Target, a VapC family toxin of a type II toxin-antitoxin system from Cytophagales: MTLLIDTEILLWFQEDSSKLAPENKALLEDMANTVWVSQISLIEVAIKLKIGKLPGFSVNVSSIIAQTEADGFRILPLNNNHISAYDQLPLIADHRDPFDRLILATALHEGWPVMSSDHKFSWYPGLVNVIW

Starting antibody Fv: VH: QVQLVQSGAEVKKPGASVKVSCKASGYTSTPNVIHWVRQAPGQGLEWMGYINIDFGTIKYHQNFKDRVTMTRDTSISTAYMELSRLRSDDTAVYYCARVMLIEGSPDLTIYWGQGTTVTVSS VL: DIVMSQSPSSLSASVGDRVTITCKSSQSLSPGDDPLIPLAWYQQKPGKSPKLLIYWASSLESGVPDRFSGSGSGTDFTLTISSLQPEDFATYYCQQLLIGWTFGQGTKLEIK

The two are predicted to dock like this:
Amino acid sequence: MTLLIDTEILLWFQEDSSKLAPENKALLEDMANTVWVSQISLIEVAIKLKIGKLPGFSVNVSSIIAQTEADGFRILPLNNNHISAYDQLPLIADHRDPFDRLILATALHEGWPVMSSDHKFSWYPGLVNVIW
Amino acid sequence: QVQLVQSGAEVKKPGASVKVSCKASGYTSTPNVIHWVRQAPGQGLEWMGYINIDFGTIKYHQNFKDRVTMTRDTSISTAYMELSRLRSDDTAVYYCARVMLIEGSPDLTIYWGQGTTVTVSS
Amino acid sequence: DIVMSQSPSSLSASVGDRVTITCKSSQSLSPGDDPLIPLAWYQQKPGKSPKLLIYWASSLESGVPDRFSGSGSGTDFTLTISSLQPEDFATYYCQQLLIGWTFGQGTKLEIK
Repeated sequence: MTLLIDTEILLWFQEDSSKLAPENKALLEDMANTVWVSQISLIEVAIKLKIGKLPGFSVNVSSIIAQTEADGFRILPLNNNHISAYDQLPLIADHRDPFDRLILATALHEGWPVMSSDHKFSWYPGLVNVIW
Repeated sequence: QVQLVQSGAEVKKPGASVKVSCKASGYTSTPNVIHWVRQAPGQGLEWMGYINIDFGTIKYHQNFKDRVTMTRDTSISTAYMELSRLRSDDTAVYYCARVMLIEGSPDLTIYWGQGTTVTVSS
Repeated sequence: DIVMSQSPSSLSASVGDRVTITCKSSQSLSPGDDPLIPLAWYQQKPGKSPKLLIYWASSLESGVPDRFSGSGSGTDFTLTISSLQPEDFATYYCQQLLIGWTFGQGTKLEIK
């Protein structure tokens, strides 16, 4: 299958966190699957590293990018279609995080499921499929 | 209010193709994602996949990926589902459906077309 | 696919009875205590399209009588009709909307 992962799933995979469920880790390790990481996630990582919000990561963003590619994940460049899909994504209750919504908008446009641990990602039934 | 209006009933022979239309009318801010679901006589509901009319994005269920083609015409807000190499067990009512999420609210609804009966017989 | 197992497959009841239909998913439809669980219930009468009754597992669709209610979490979900009316004579389906769409096999509700 082809899937998009959110920022937290990427970081949990790289640090071999027990927070990443074993069945989801197996999906990410299965060579039959194509795993995409959005550039939006890489921007979020760069910001969080700069402001000291990623405890346990003592590397720069270029190291995280290199590890992403070494793990066999593909990096998806942000394009105008992903940005345009943001406009079509309804504002649901208090889900307003622009990074989360851009990842969801990317999935909406591409037709890919999103792997996430955040329950707010499942608030878009019929639009975005979610791997929990 | 959103309405989904489907094309009329079809009678086909085995090996032929059928193309069903679904016109989405009425204003909404929710993306125009049209799901296709079929129901054989006396049977349950079977999801076939979806097409986003606005972007052209398509997802097929694996059971149909080799025989189904979904297309769209954005100028008339219409989705099409074409099923090829028809068999007698493709006899069913074919529905289109759309989820509407309410801006600024947790509320939603799901609209269904009236259904299109496709009969495949020799 | 997430398999939706619905029971019973058919049910006979009298007007005024309390009716309970269950649906079980092959995997959890939500993480933990999320109130917005992507599960729906439908009523379908012969020759008609499915009619939405319940969304988010427990939210009542506009115009649906309040004798209908939905409950459940994780993998186990229930549709309840508190006092059966003659017009409730139909087939009922559960549906998951987490990834793709899958439906329970249906429950045919008949009046004795």

The site consisted mainly of the target's loops at P90–I92 and Y124–W132, flanked by helical residues including Q88, H109, H119 and W123. Target residues carry no prefix, whereas H: and L: mark the binder's heavy and light chains, each numbered sequentially. Every structure and binding outcome described here was computed, not measured. Each variant was made from and compared with the current lead, initially the starting design.

L:L98D replaced a CDR-L3 leucine that lay against V130 and shared a backbone hydrogen bond with it. Predicted affinity turned out far lower. No reliable binding pose emerged, possibly because a charge was poorly tolerated where a nonpolar side chain had sheltered the paired backbones.

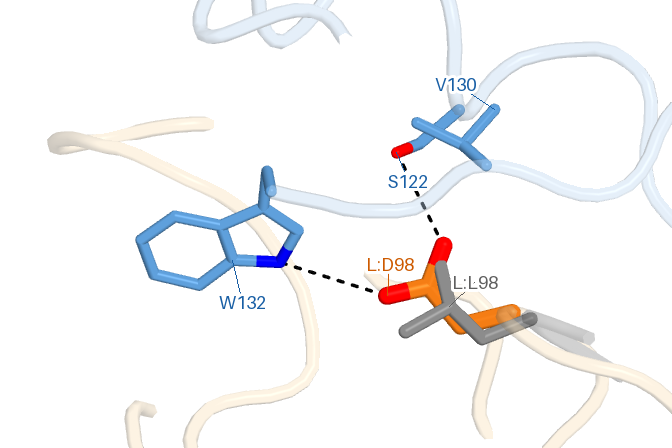
L:L98D is shown with the old side chain in gray, the new one in orange, and target residues S122, V130 and W132 in blue. Throughout, dashed lines are the polar contacts of just the one model drawn; the description keeps to bonds found in a majority of the models.

H:K59R/H:E103D changed a CDR-H2 lysine that grazed G111 and a CDR-H3 glutamate that touched L91 and hydrogen-bonded to its backbone. The computed verdict was neutral, and the pair was not kept. Arginine reached P113 and aspartate retained only the hydrogen bond, while H:T57 lost its bond to H109. These changes may have offset one another.

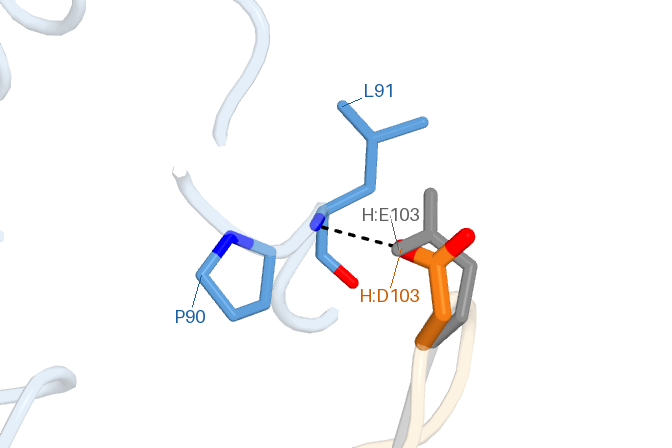
H:E103D is shown with target residues P90 and L91.

H:L101S altered a CDR-H3 leucine nestled among P90, I92, Y124, P125 and L127. The binder ended up binding far worse in the prediction and could not be placed with confidence. Serine was probably too small and polar to fill this hydrophobic patch between the loops.

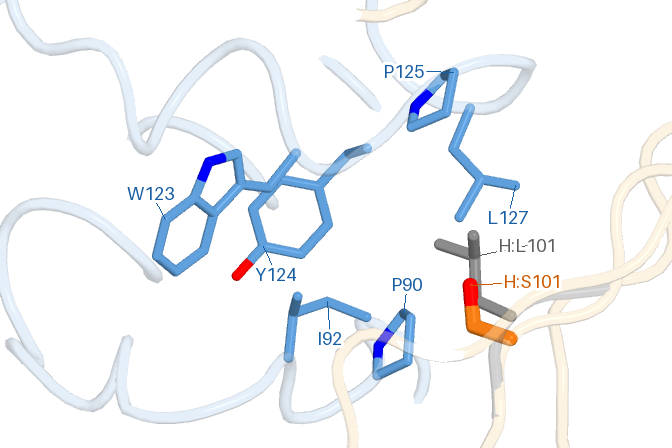
H:L101S is shown with target residues P90, I92, Y124, P125 and L127.

L:L97Y enlarged a CDR-L3 residue that rested on P125. Its predicted effect on binding was strongly unfavorable. No dependable complex was obtained, suggesting that the space beside P125 could not accommodate an aromatic ring.

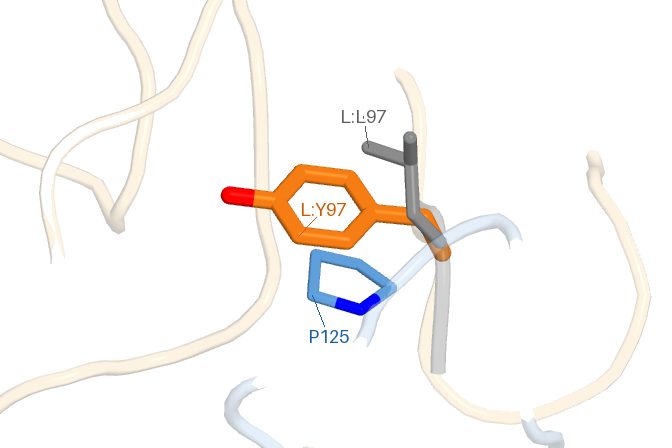
L:L97Y is shown with target residue P125.

H:P31Y replaced a CDR-H1 proline in contact with Q88, P90 and L127. According to the prediction, this variant bound about as well as the current lead, which stayed in place. Tyrosine kept Q88 and L127 but lost P90, while H:T30 left L127 and H:F55 left L108. The larger ring may have compensated for those losses.

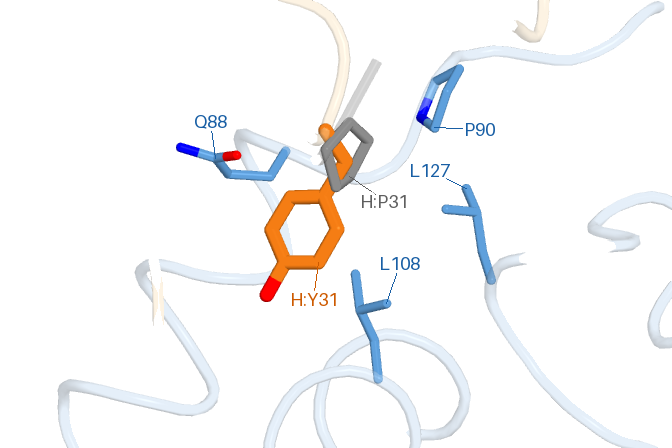
H:P31Y is shown with target residues Q88, P90, L108 and L127.

H:V99F changed a CDR-H3 valine seated against P125 and G126. Modelled affinity after the mutation was far lower. The binding pose became uncertain, plausibly because phenylalanine crowded a close approach to the target loop.

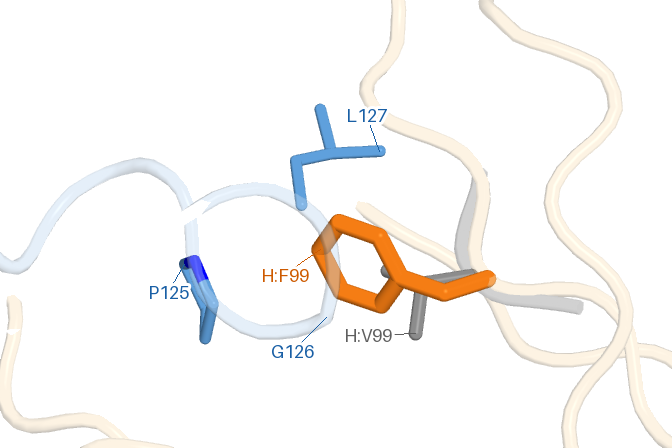
H:V99F is shown with target residues P125, G126 and L127.

L:P31Y replaced a CDR-L1 proline that touched H119 and W132. The predicted result was neutral, and the mutation was not adopted. Tyrosine kept both partners, reached S117 and hydrogen-bonded to its backbone. The contacts did not explain why these additions brought no benefit.

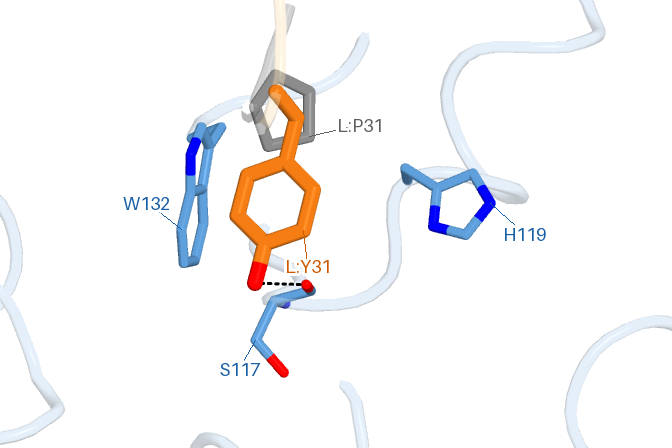
L:P31Y is shown with target residues S117, H119 and W132.

H:H35N/L:L97N changed both the CDR-H1 histidine that touched G126 and hydrogen-bonded to its backbone, and the CDR-L3 leucine on P125. This binder ended up with far worse predicted binding and no trustworthy pose. Asparagine may have been too short at the first position or too polar at the second, but the effects could not be separated.

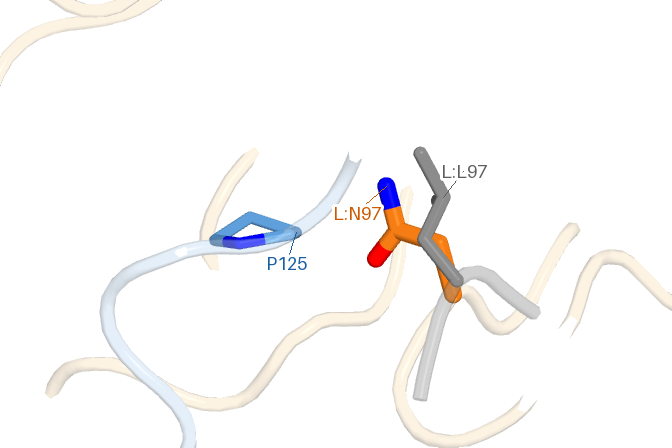
L:L97N is shown with target residue P125.

L:I99H replaced a CDR-L3 isoleucine lying against N129 and I131. Its computed effect on binding was favorable, and the variant became the current lead. Histidine preserved both contacts and added P113, so its flat, polar ring may have better suited this partly polar surface.

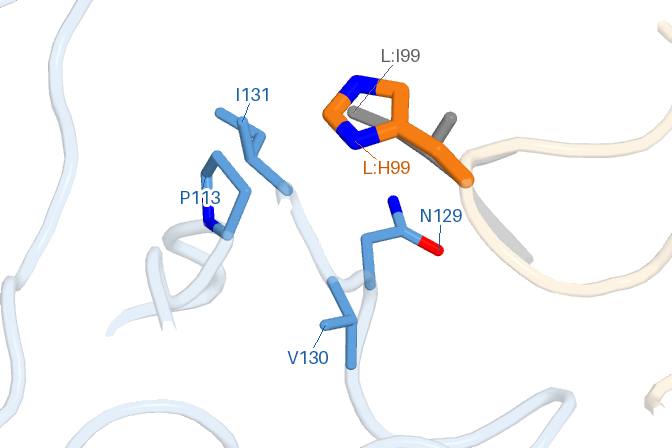
L:I99H is shown with target residues P113, N129, V130 and I131.

L:P31K made another substitution for the proline beside H119 and W132. The variant was predicted to bind better than the current lead and replaced it. Lysine kept both partners and added S117, while L:D34 settled against W123 and L:H99 gained a hydrogen bond to the V130 backbone. Tyrosine had also reached S117, so lysine's charge or these neighboring adjustments were likelier explanations than that contact alone.

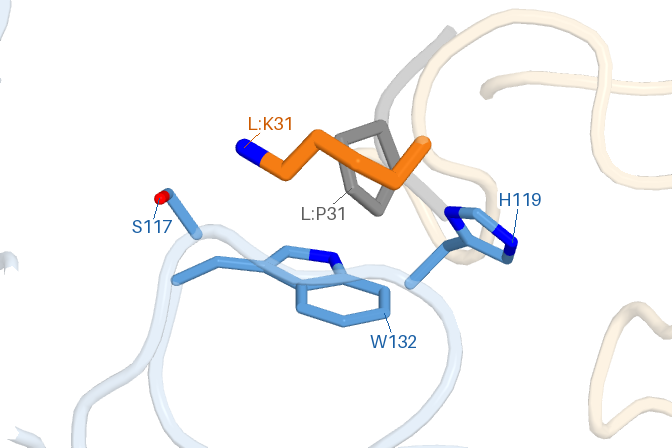
L:P31K is shown with target residues S117, H119 and W132.

H:E103L removed the CDR-H3 glutamate that lay against L91 and bonded to its backbone. Predicted affinity turned out lower. Leucine only brushed L91 and had no side-chain group capable of hydrogen bonding. Together with the earlier neutral pair, in which aspartate kept the bond, this suggested that the polar interaction mattered.

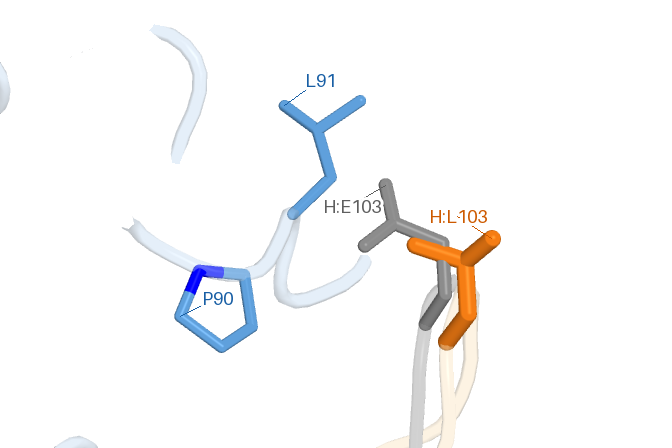
H:E103L is shown with target residues P90 and L91.

L:D34S shortened a CDR-L1 aspartate that contacted H119 and W123 and hydrogen-bonded to the latter. The computed verdict was a loss. Serine kept only H119, probably lacking the reach to engage W123. L:K31 also lost S117, and both L:S28 and L:L98 lost interactions with W132.

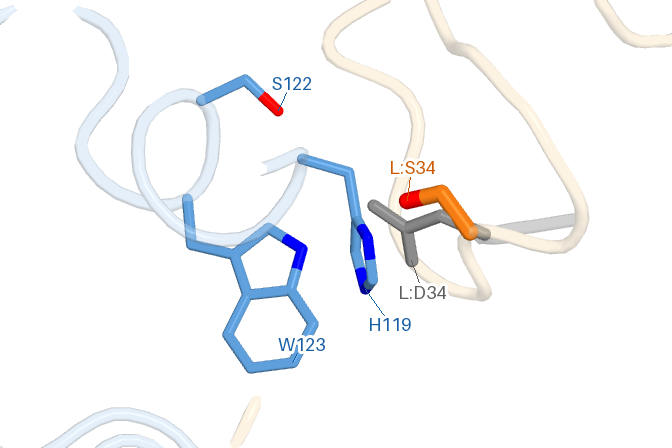
L:D34S is shown with target residues H119, S122 and W123.

L:K31Q exchanged the lysine spanning S117, H119 and W132 for an uncharged amide. The binder ended up binding worse in the model. Glutamine retained S117 and W132 and bonded to the S117 backbone, but left H119. The new bond apparently did not make up for losing that contact or the charge.

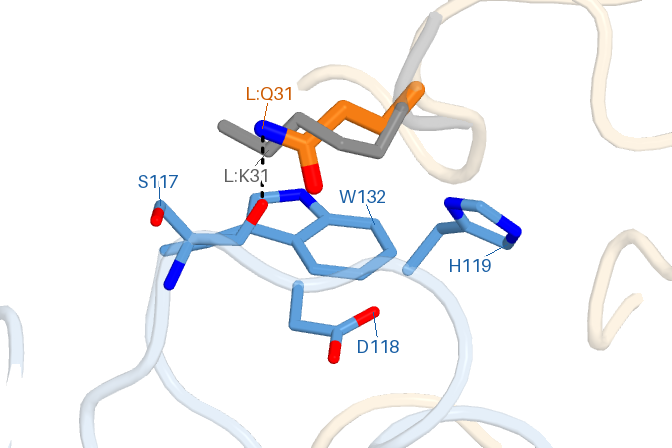
L:K31Q is shown with target residues S117, D118, H119 and W132.

L:K31F put an aromatic ring in place of the same lysine. The predicted effect on binding was unfavorable. Phenylalanine touched H119 and W132 but not S117. The L:S28 bond to W132 disappeared, as did the packing of L:L98 against V130 and H:P31 against P90, suggesting that the rigid ring shifted the wider interface.

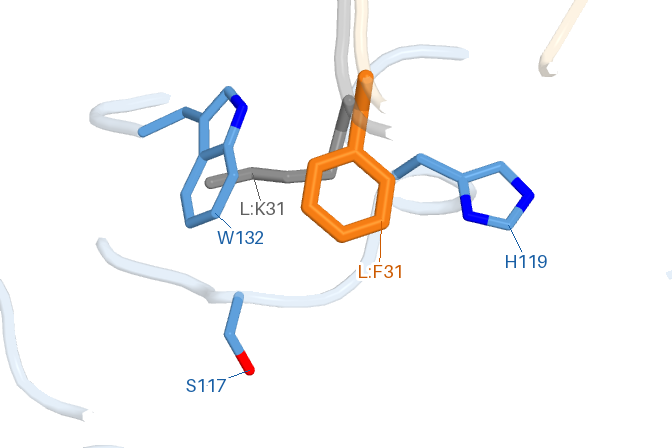
L:K31F is shown with target residues S117, H119 and W132.

H:T57A/H:S105T changed a CDR-H2 threonine hydrogen-bonded to the H109 backbone and a CDR-H3 serine at the fringe of L91, I92 and A93. According to the prediction, this variant bound better than the current lead, and both mutations were carried forward. Alanine gave up the bond and only skimmed L108–G111, while H:T105 formed a backbone-to-backbone hydrogen bond with A93 and H:P31 gained L108. The added backbone pairing may have helped, although neither mutation was tested alone.

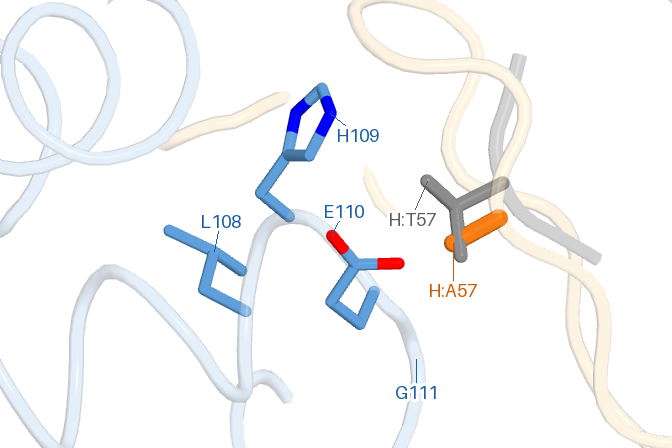
H:T57A is shown with target residues L108, H109, E110 and G111.

H:I102V trimmed a CDR-H3 isoleucine in marginal contact with L91. Predicted affinity was essentially unchanged, and the current lead was retained. Valine remained just as peripheral, which probably explained the tolerance, although H:L101 lost contact with P125.

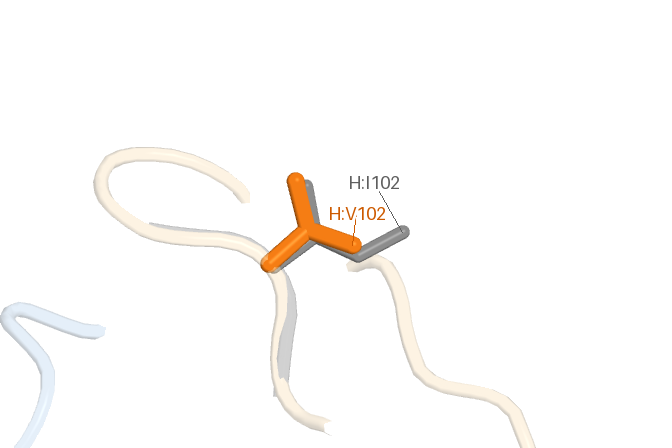
H:I102V is shown with no target residue near enough to be drawn.

L:L29Y enlarged a CDR-L1 leucine that only grazed W132. The computed verdict was a large loss. Tyrosine found no stable partner on the target, the backbone hydrogen bond from L:S28 to W132 broke, and packing was lost between L:D34 and W123 and between H:L101 and P125. New interactions of L:Q27 with the W132 backbone, L:L98 with S122 and L:H99 with V130 did not compensate. The leucine may have supported the shape of CDR-L1.

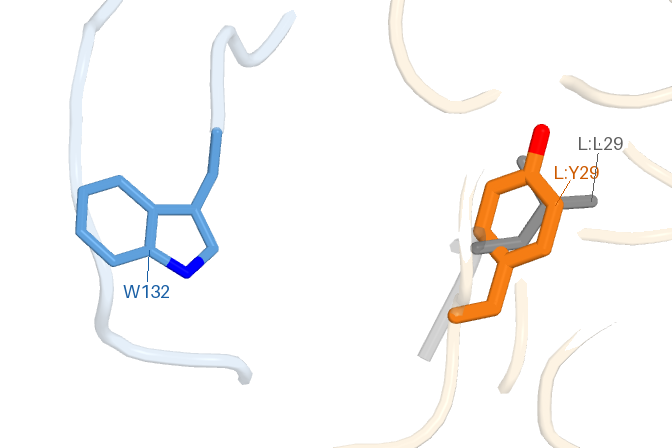
L:L29Y is shown with target residue W132.

The best design overall carried H:T57A/H:S105T/L:P31K/L:I99H. It was predicted to bind far better than the start, and its interface was modelled with confidence.

Final sequence: VH: QVQLVQSGAEVKKPGASVKVSCKASGYTSTPNVIHWVRQAPGQGLEWMGYINIDFGAIKYHQNFKDRVTMTRDTSISTAYMELSRLRSDDTAVYYCARVMLIEGTPDLTIYWGQGTTVTVSS VL: DIVMSQSPSSLSASVGDRVTITCKSSQSLSKGDDPLIPLAWYQQKPGKSPKLLIYWASSLESGVPDRFSGSGSGTDFTLTISSLQPEDFATYYCQQLLHGWTFGQGTKLEIK

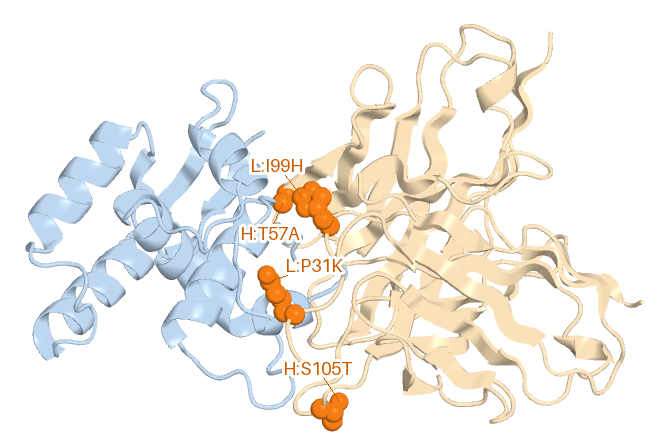
The final complex is shown with the target in pale blue, the binder in pale orange, and side chains that differ from the start as orange spheres.

Overall, the predictions favored a snug aliphatic core around P125, formed by H:V99, H:L101 and L:L97, with L:L98 against V130. H:H35 bonded to G126 beside this core, although its own contribution was not isolated. Around the core, they favored carboxylates at H:E103 for the L91 backbone and at L:D34 for W123, a long cationic side chain at L:K31, and histidine at L:H99 beside P113, N129 and I131. H:A57 and H:T105 were favored as a pair, with CDR-H3 bonding backbone to backbone along L91–A93.

The predictions argued against aromatic bulk at H:V99, L:L97 and L:L29, against a small polar residue at H:L101, and against a negative charge at L:L98. Extra contacts did not guarantee better predicted binding, and a residue with little target contact was not necessarily safe to change.